# Substitutions in a Minibinder Against Endoribonuclease YbeY

The surface that this minibinder covers on endoribonuclease YbeY, from Candidatus Kuenenbacteria, is a stretch of β-strands bordered by helices and loops. It presents aromatic side chains, scattered charges and backbone groups available for hydrogen bonding. The 88-residue binder meets it mostly through loops and a short strand near its C-terminus.

Target sequence: MIAIANHTHYQVPHKLVKTVLNKSCRVLKIKATELSVVFVTSAEIRKLNQTYRRQDKPTDVLSFVYCYKRGTLDGEIIICYKLTQRNAEKYRQSVNQEISRLLVHSLLHLIGYDHKETCSAKKMEALENKLINL

Starting binder sequence: SADAKILVSESDVPPFLQEKPLKKIVEKQAKGETEPEVRLSEANLKKRMRLTKAIQKALKSSSTGKISEATLKKIAKKNGFTLKAYGS

Structure prediction before any mutation:
Amino acid sequence: MIAIANHTHYQVPHKLVKTVLNKSCRVLKIKATELSVVFVTSAEIRKLNQTYRRQDKPTDVLSFVYCYKRGTLDGEIIICYKLTQRNAEKYRQSVNQEISRLLVHSLLHLIGYDHKETCSAKKMEALENKLINL
Amino acid sequence: SADAKILVSESDVPPFLQEKPLKKIVEKQAKGETEPEVRLSEANLKKRMRLTKAIQKALKSSSTGKISEATLKKIAKKNGFTLKAYGS
Repeated sequence: MIAIANHTHYQVPHKLVKTVLNKSCRVLKIKATELSVVFVTSAEIRKLNQTYRRQDKPTDVLSFVYCYKRGTLDGEIIICYKLTQRNAEKYRQSVNQEISRLLVHSLLHLIGYDHKETCSAKKMEALENKLINL
Repeated sequence: SADAKILVSESDVPPFLQEKPLKKIVEKQAKGETEPEVRLSEANLKKRMRLTKAIQKALKSSSTGKISEATLKKIAKKNGFTLKAYGS
């Protein structure tokens, strides 16, 4: 199950979110999901980022894993639409392309991928590129 | 800082852990307004409802309407959930 909420005045791409996450979960062999995707303002995500990551600044994405056991994932992906729009402009991508990248990136974090070391970063990047290009 | 106690009000709880949004999903599912692939399993729904209820009870028992982030993590762990956050 993928639930989508919008706390902003922007139009958000419900079908894209469901398509990207469903395809990615299928490739990753995630059996069942309880996923929440929430689009928020810069102020909202800054407050969450300060509370849960101790970083008093906005971020484009913030995600939470609540449970990942026996191929079942309970998680949440919180996206700042405004910062995503700015990053899409910076990287000369559509907003939808940037949202897709954030969703894939966050989903990989939720199932235990990281980019703290060069080896893990290369593995995660390769898988991100595969999932984005489906 | 490590010494600063981070306090969480109801609005600072991540949406997944809030009671009101979960009740809306449950109501839609009971009415048949959700597609089969987006439906909650009965077991997961019960676990999630237990967690959201425990968080609300803790918030209501607080004289300020706030609990520490450490208390929130403890409640999640007691109910079989983690609370681990990732950024960009």

All structures and binding outcomes here are computed rather than measured. Each round makes substitutions in the current lead, the best design so far, and is judged against it.

## Round 1: V38D + F81Y

In this binder, V38D + F81Y is predicted to boost binding greatly. Loop residue Val38 rests against target Met1, whereas Asp38 forms a salt bridge with target Lys18. Binder Tyr81 keeps the packing that phenylalanine makes with target Tyr66, while binder Asn44 loses its packing with target Glu34. The new charge pair is a plausible source of the gain, although neither substitution is tested alone. Both are carried forward.

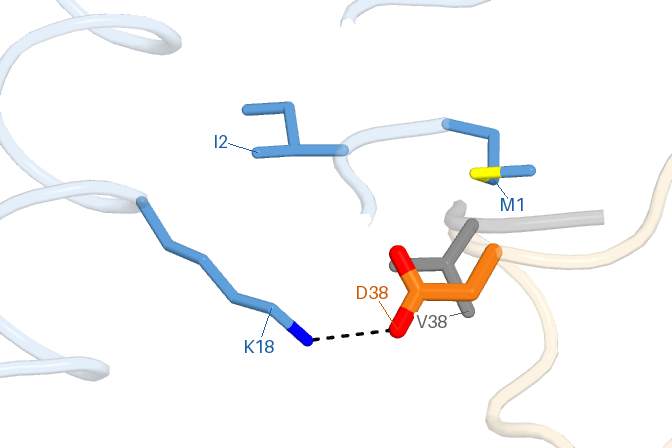
V38D near target Met1, Ile2 and Lys18, with the old side chain in gray, the new one in orange and target residues in blue. These views use one predicted model apiece and draw its polar contacts as dashes; the text goes by what most predictions agree on, which may be fewer bonds.

## Round 2: F16V + I25M

F16V + I25M on the target: probable large impairment. Binder Phe16 lies against target Glu34, Tyr66 and Glu76. Valine keeps this loop's backbone hydrogen bond to Glu76 but trades Glu34 for Ser36, and it offers less surface than a ring. In the binder's first helix, Met25 gives up target Met1 and only grazes Ala3. Poorer packing at either site could explain the loss, and the current lead stands.

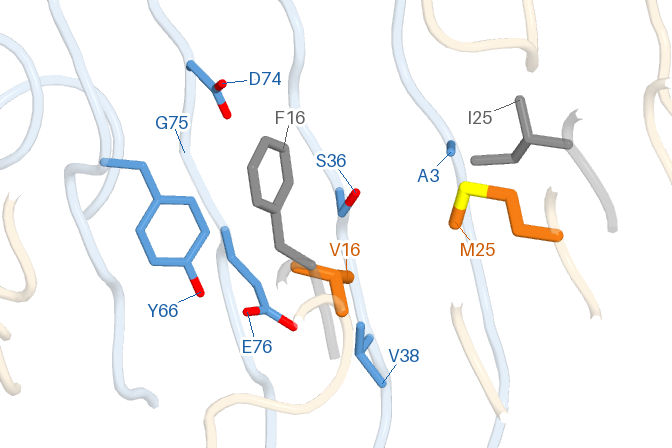
F16V and I25M with target Ala3, Ser36, Tyr66 and Glu76.

## Round 3: P15L + L40F

P15L + L40F is expected to weaken the complex severely. Leu15 keeps contact with target Val38 but removes proline's restraint on the loop. The bulkier Phe40 leaves target Met1 and spreads over Ala3, Glu34, Leu35 and Ser36. Binder Phe16 meanwhile shifts off target Glu34 and Tyr66 toward Ala5, Ser36 and Val38, suggesting that the pair displaces a well-seated neighbor. Neither is kept.

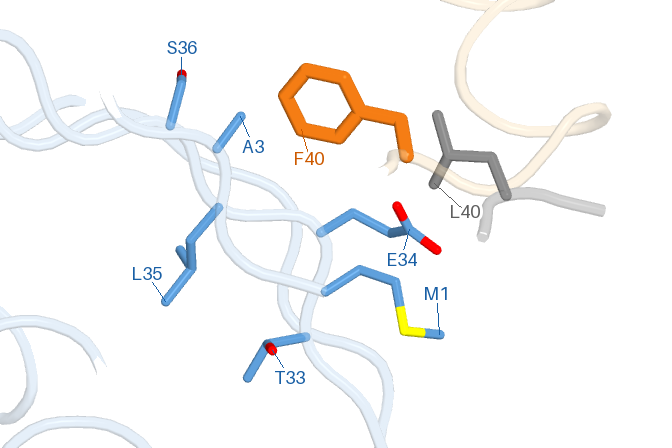
L40F beside target Met1, Ala3, Glu34, Leu35 and Ser36.

## Round 4: L40P + Y81R

L40P + Y81R: a worse binder, by prediction. Leu40 nestles against target Met1 and Glu34, which proline scarcely reaches. Arg81 stays against target Tyr66 and adds a salt bridge to Asp74. That bridge apparently cannot repay the loss of the leucine packing, the aromatic ring or both, and the pair is dropped.

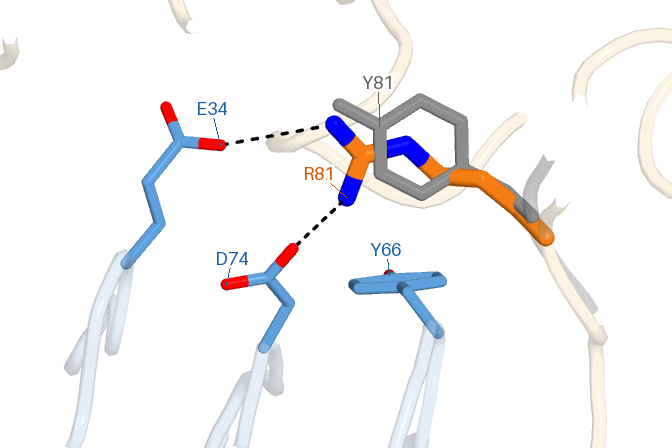
Y81R with target Glu34, Tyr66 and Asp74.

## Round 5: E37D + D38E

If E37D + D38E is made, binding is likely to be comparable. The longer Glu38 preserves the salt bridge to target Lys18. Asp37 also pairs with that lysine and gains a backbone hydrogen bond to target Ile2. One acidic partner may be all that Lys18 rewards, and the current lead is retained.

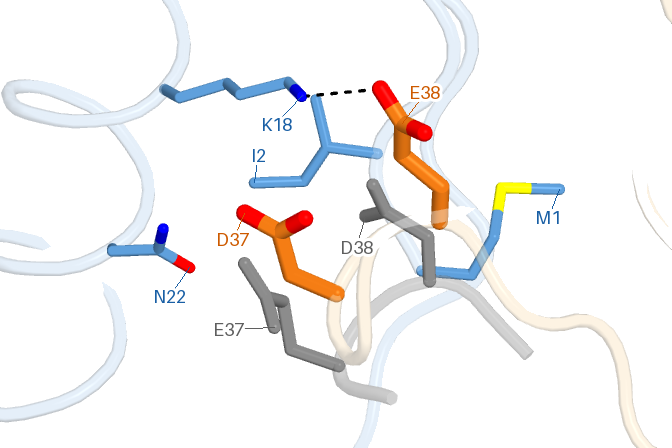
E37D and D38E near target Met1, Ile2, Lys18 and Asn22.

## Round 6: P14A + E37I

In this binder, P14A + E37I sharply reduces predicted binding. Pro14 normally sits against target Tyr52 and Phe64, while Glu37 only brushes target Met1. The variant cannot be placed reliably on the target, so its contacts are unknown, and it is set aside. Proline both stiffens a loop and fits well against aromatic rings, making its removal the likelier cause.

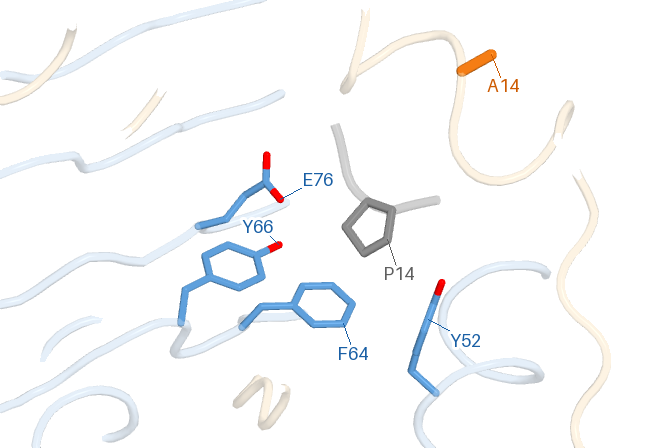
P14A laid onto the current lead's pose, with target Tyr52, Phe64, Tyr66 and Glu76.

## Round 7: E37D + Y86E

E37D + Y86E on the target: probably a wash. In the binder's strand, Glu86 loses tyrosine's contact with target Val65 but retains the packing with His109 and the backbone hydrogen bond to Ser63. Asp37 adds a backbone bond to target Met1. Strand pairing uses main-chain atoms, which may explain why such a different side chain is tolerated. The current lead stays.

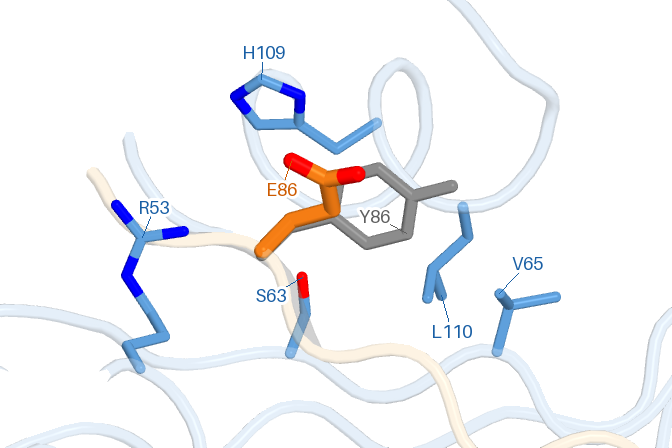
Y86E beside target Ser63, Val65 and His109.

## Round 8: K84F + S88Y

K84F + S88Y is expected to weaken the complex. Phe84 keeps the strand's backbone bond to target Val65 and gains no packing. At the binder's terminus, Tyr88 exchanges a backbone hydrogen bond to target His115 for a hydrogen bond to Arg101 and packing around Val61, Leu102 and His105. These contacts do not explain the decline, and neither substitution is adopted.

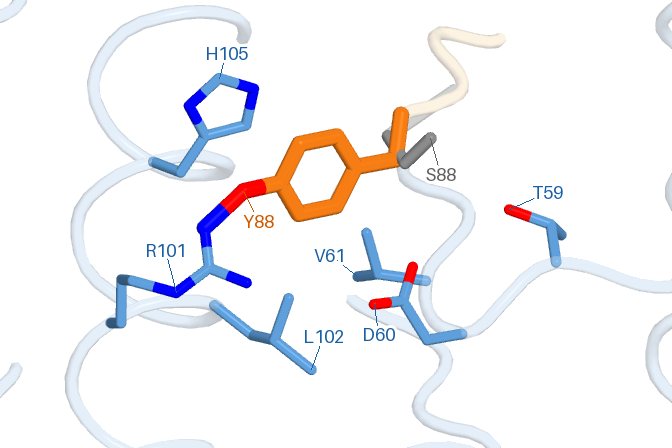
S88Y among target Asp60, Val61, Arg101, Leu102 and His105.

## Round 9: I6W + S88Q

I6W + S88Q: no appreciable change in computed binding. Trp6 remains against target Arg54 and swaps Thr51 for Gln50. Gln88 releases target His115, instead hydrogen bonding to Asp60 and touching Val61. Both loop positions seem to trade contacts of similar worth, so the current lead remains.

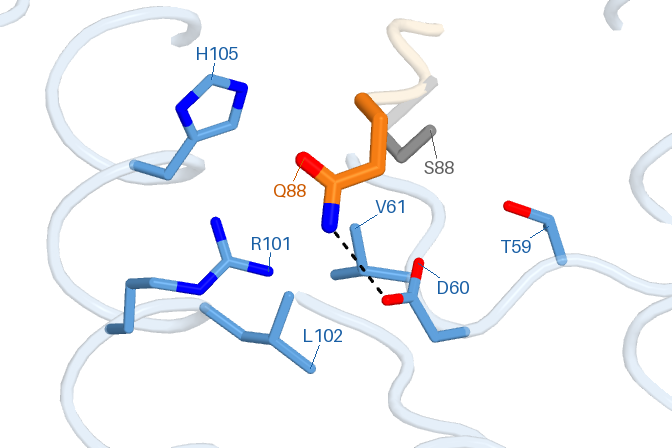
S88Q with target Thr59, Asp60, Val61 and His105.

## Round 10: P14M + S88I

If P14M + S88I is made, binding is likely to be much poorer. No dependable bound arrangement emerges, and the variant is discarded. Flexible methionine replaces the proline that meets target Tyr52 and Phe64, and isoleucine replaces the serine near target His115. Together with round 6, this suggests that hydrophobicity alone is insufficient at position 14, though Ile88 may contribute.

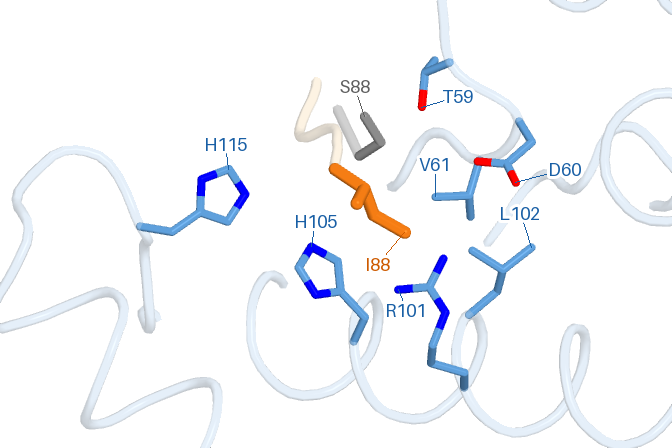
S88I near target Asp60, Val61, His105 and His115.

## Round 11: L40V + T82W

In this binder, L40V + T82W leaves predicted binding about the same. Val40 preserves leucine's contacts with target Met1 and Glu34. Trp82 loses threonine's side-chain hydrogen bonds to the backbone of target Val65 and Tyr66, but lies against both residues and keeps the main-chain bond to Tyr66. Packing may compensate for the lost polar contacts. The pair is not carried forward.

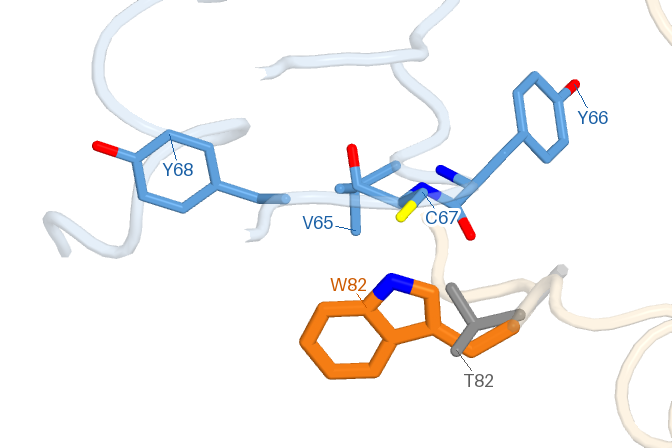
T82W alongside target Val65, Tyr66, Cys67 and Tyr68.

## Round 12: E37V + R48H

E37V + R48H on the target: probable severe impairment. Arg48 extends from the binder's second helix to form a salt bridge with target Glu34. Histidine, shorter and mostly uncharged, merely grazes target Asp74, and binder Phe16 also loses Glu34. Although Val37 gains a backbone bond to target Met1, the broken charge pair plausibly outweighs it. The current lead holds.

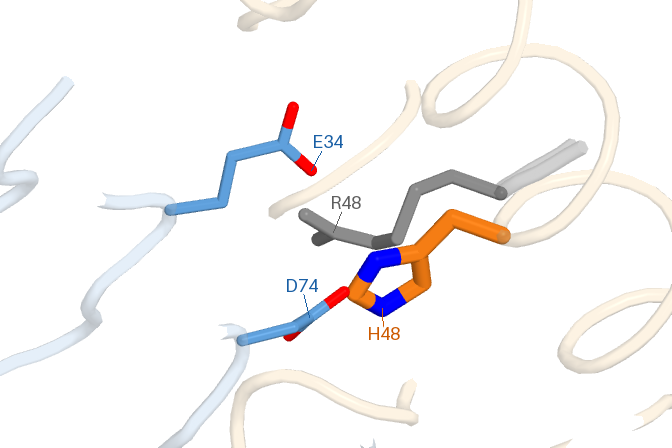
R48H with target Glu34 and Asp74.

## Round 13: F16L + A85L

F16L + A85L is expected to weaken the complex greatly. Leu16 retains phenylalanine's partners, and Leu85 adds target Leu62 to alanine's contacts with Tyr52, Arg53 and Phe64. Elsewhere, however, binder Pro15, Tyr86 and Ser88 lose their contacts with target Val38, Val65 and His115, respectively. Extra bulk in the strand, loss of the flat ring in the loop or both may unsettle the fit. Neither is kept.

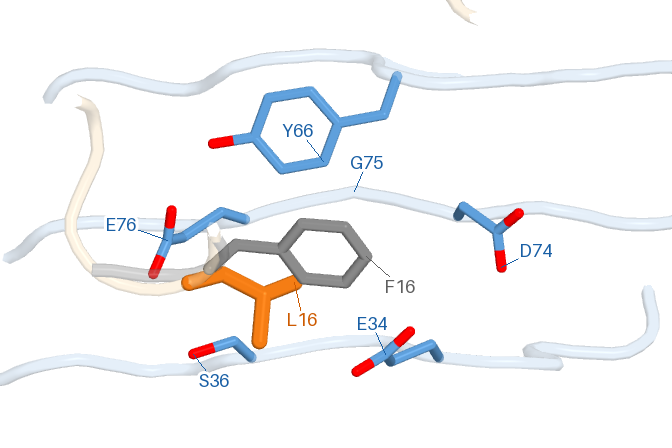
F16L among target Glu34, Ser36, Tyr66 and Glu76.

## Round 14: P14R + D38V

P14R + D38V: a far worse binder, as modelled. The variant has no trustworthy placement on the target and is dropped. Arginine puts a flexible, charged chain where proline meets target Tyr52 and Phe64, and valine cannot form the salt bridge to target Lys18. Either change could be responsible.

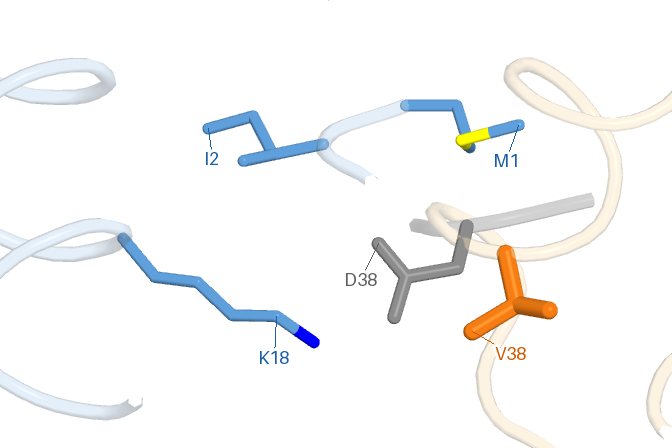
D38V laid onto the current lead's pose, near target Met1, Ile2 and Lys18.

## Round 15: V13L + N44H

If V13L + N44H is made, binding is likely to be better. In the binder's second helix, Asn44 hardly reaches target Thr33 and Glu34, whereas His44 rests against the first and hydrogen bonds to the second. Leu13 has only glancing contact with target Leu48 and Tyr52. The contacts point to histidine, which combines a ring with a hydrogen bond donor, but its effect is not isolated. This variant becomes the current lead.

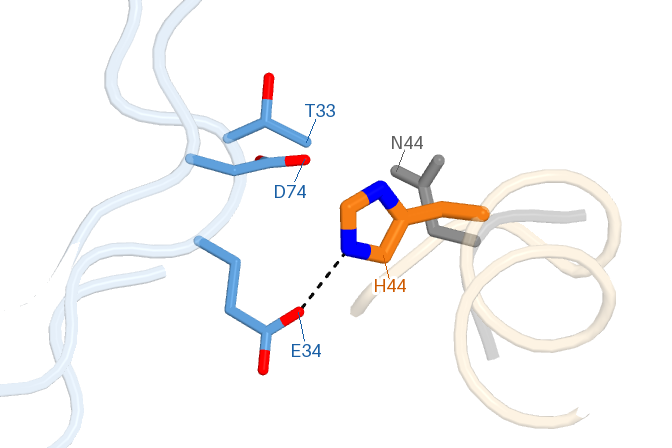
N44H beside target Thr33, Glu34 and Asp74.

## Round 16: L13D + L83V

In this binder, L13D + L83V is predicted to reduce binding greatly. Leu83 spans target Tyr52, Phe64 and Tyr66, but the shorter valine reaches only Tyr52. Asp13 brings a charge near target Leu48 and Tyr52, and binder Asp12 loses its backbone bond to Tyr52. Both changes may loosen the hold on this aromatic patch, and neither is retained.

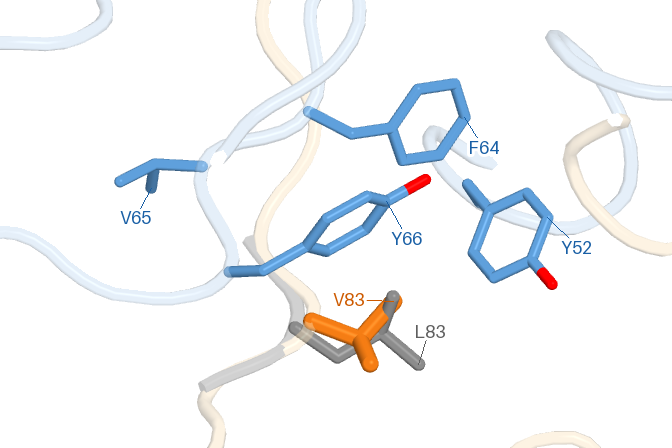
L83V with target Tyr52, Phe64, Val65 and Tyr66.

## Round 17: D12V + Y86I

D12V + Y86I on the target: probably no real difference. Val12 keeps the backbone bond to target Tyr52 and adds contact with Thr51. Ile86 loses target Val65 but maintains the Ser63 bond and His109 packing. The surviving main-chain bonds may account for the tolerance, and the current lead is unchanged.

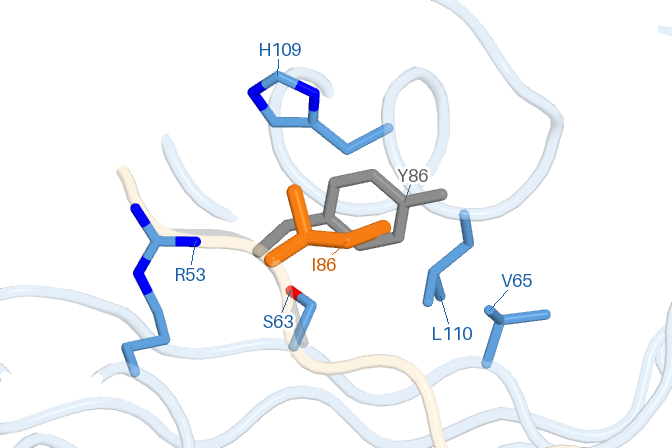
Y86I near target Ser63, Val65 and His109.

## Round 18: L40K + Y86N

L40K + Y86N is expected to weaken the complex. Lys40 keeps leucine's partners and adds a salt bridge to target Glu34, but binder Ile25 loses target Met1. Asn86 makes the same contacts as the tolerated glutamate and isoleucine. Suspicion therefore falls on the lysine, whose charge may disturb nonpolar packing around Met1. The pair is set aside.

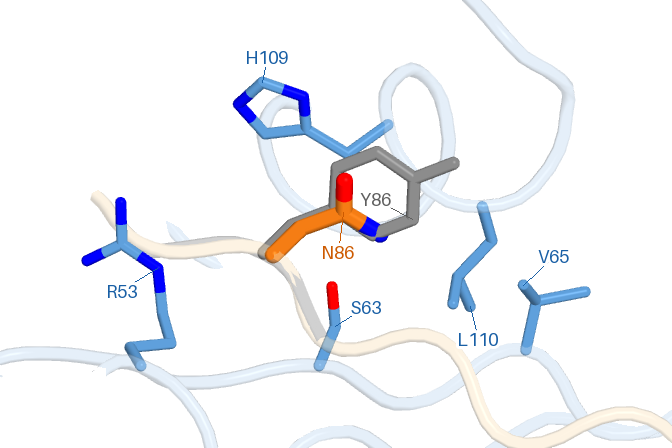
Y86N with target Ser63, Val65 and His109.

## Round 19: L13E + F16D

L13E + F16D: a much worse binder, by prediction. Asp16 makes no stable contact, and the binder settles in a different orientation, with Glu13 against target Thr41. A carboxylate in phenylalanine's place would probably be repelled by target Glu34 and Glu76, besides forfeiting the packing with Tyr66. Neither substitution is kept.

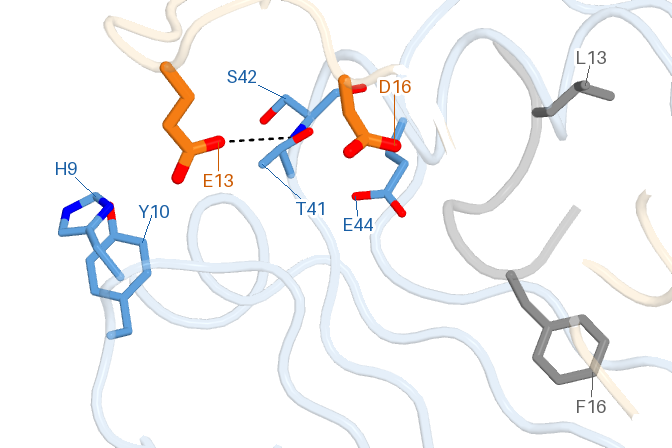
L13E and F16D near target His9, Tyr10, Thr41, Ser42 and Glu44, with the earlier binder laid onto the variant's pose.

## What YbeY Wants from a Binder

The best design is the round 15 variant, which carries V13L + V38D + N44H + F81Y. It has a confidently modelled interface and is predicted to bind far better than the starting design.

Final binder sequence: SADAKILVSESDLPPFLQEKPLKKIVEKQAKGETEPEDRLSEAHLKKRMRLTKAIQKALKSSSTGKISEATLKKIAKKNGYTLKAYGS

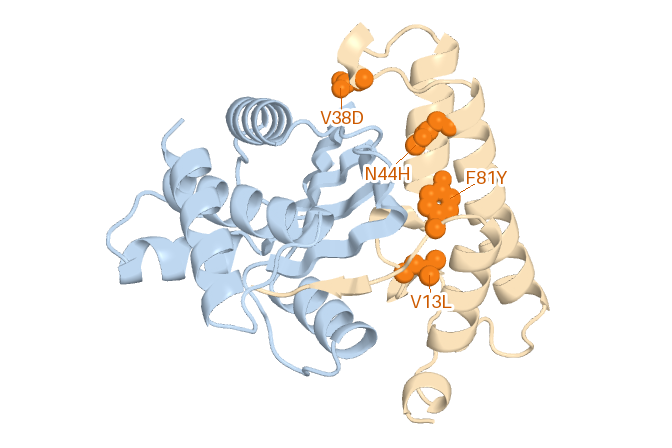
The final complex, with the target in pale blue, the binder in pale orange and the side chains that differ from the start as orange spheres.

Because substitutions come in pairs, preferences at single positions are inferences. The predictions favor close nonpolar cover of target Tyr52, Phe64 and Tyr66, supplied by binder Pro14, Phe16 and Leu83, with Pro15 supporting the loop and an aromatic ring at position 81. They also favor keeping the backbone pairing of binder residues 82, 84 and 86 with target Tyr66, Val65 and Ser63. Side chains at 82 and 86 can vary, while Lys84 and the small Ala85 are safer left in place.

Across the rest of the site, the predictions favor an acidic residue at binder position 38 for target Lys18, binder His44 and Arg48 around target Glu34, and medium-sized aliphatic residues at positions 25 and 40 against target Met1. They disfavor variants that replace either loop proline, shrink binder residue 16 or 83, add acids at positions 13 and 16, or put phenylalanine, proline or lysine at position 40. An added salt bridge or broader contact is most promising when the existing packing survives it.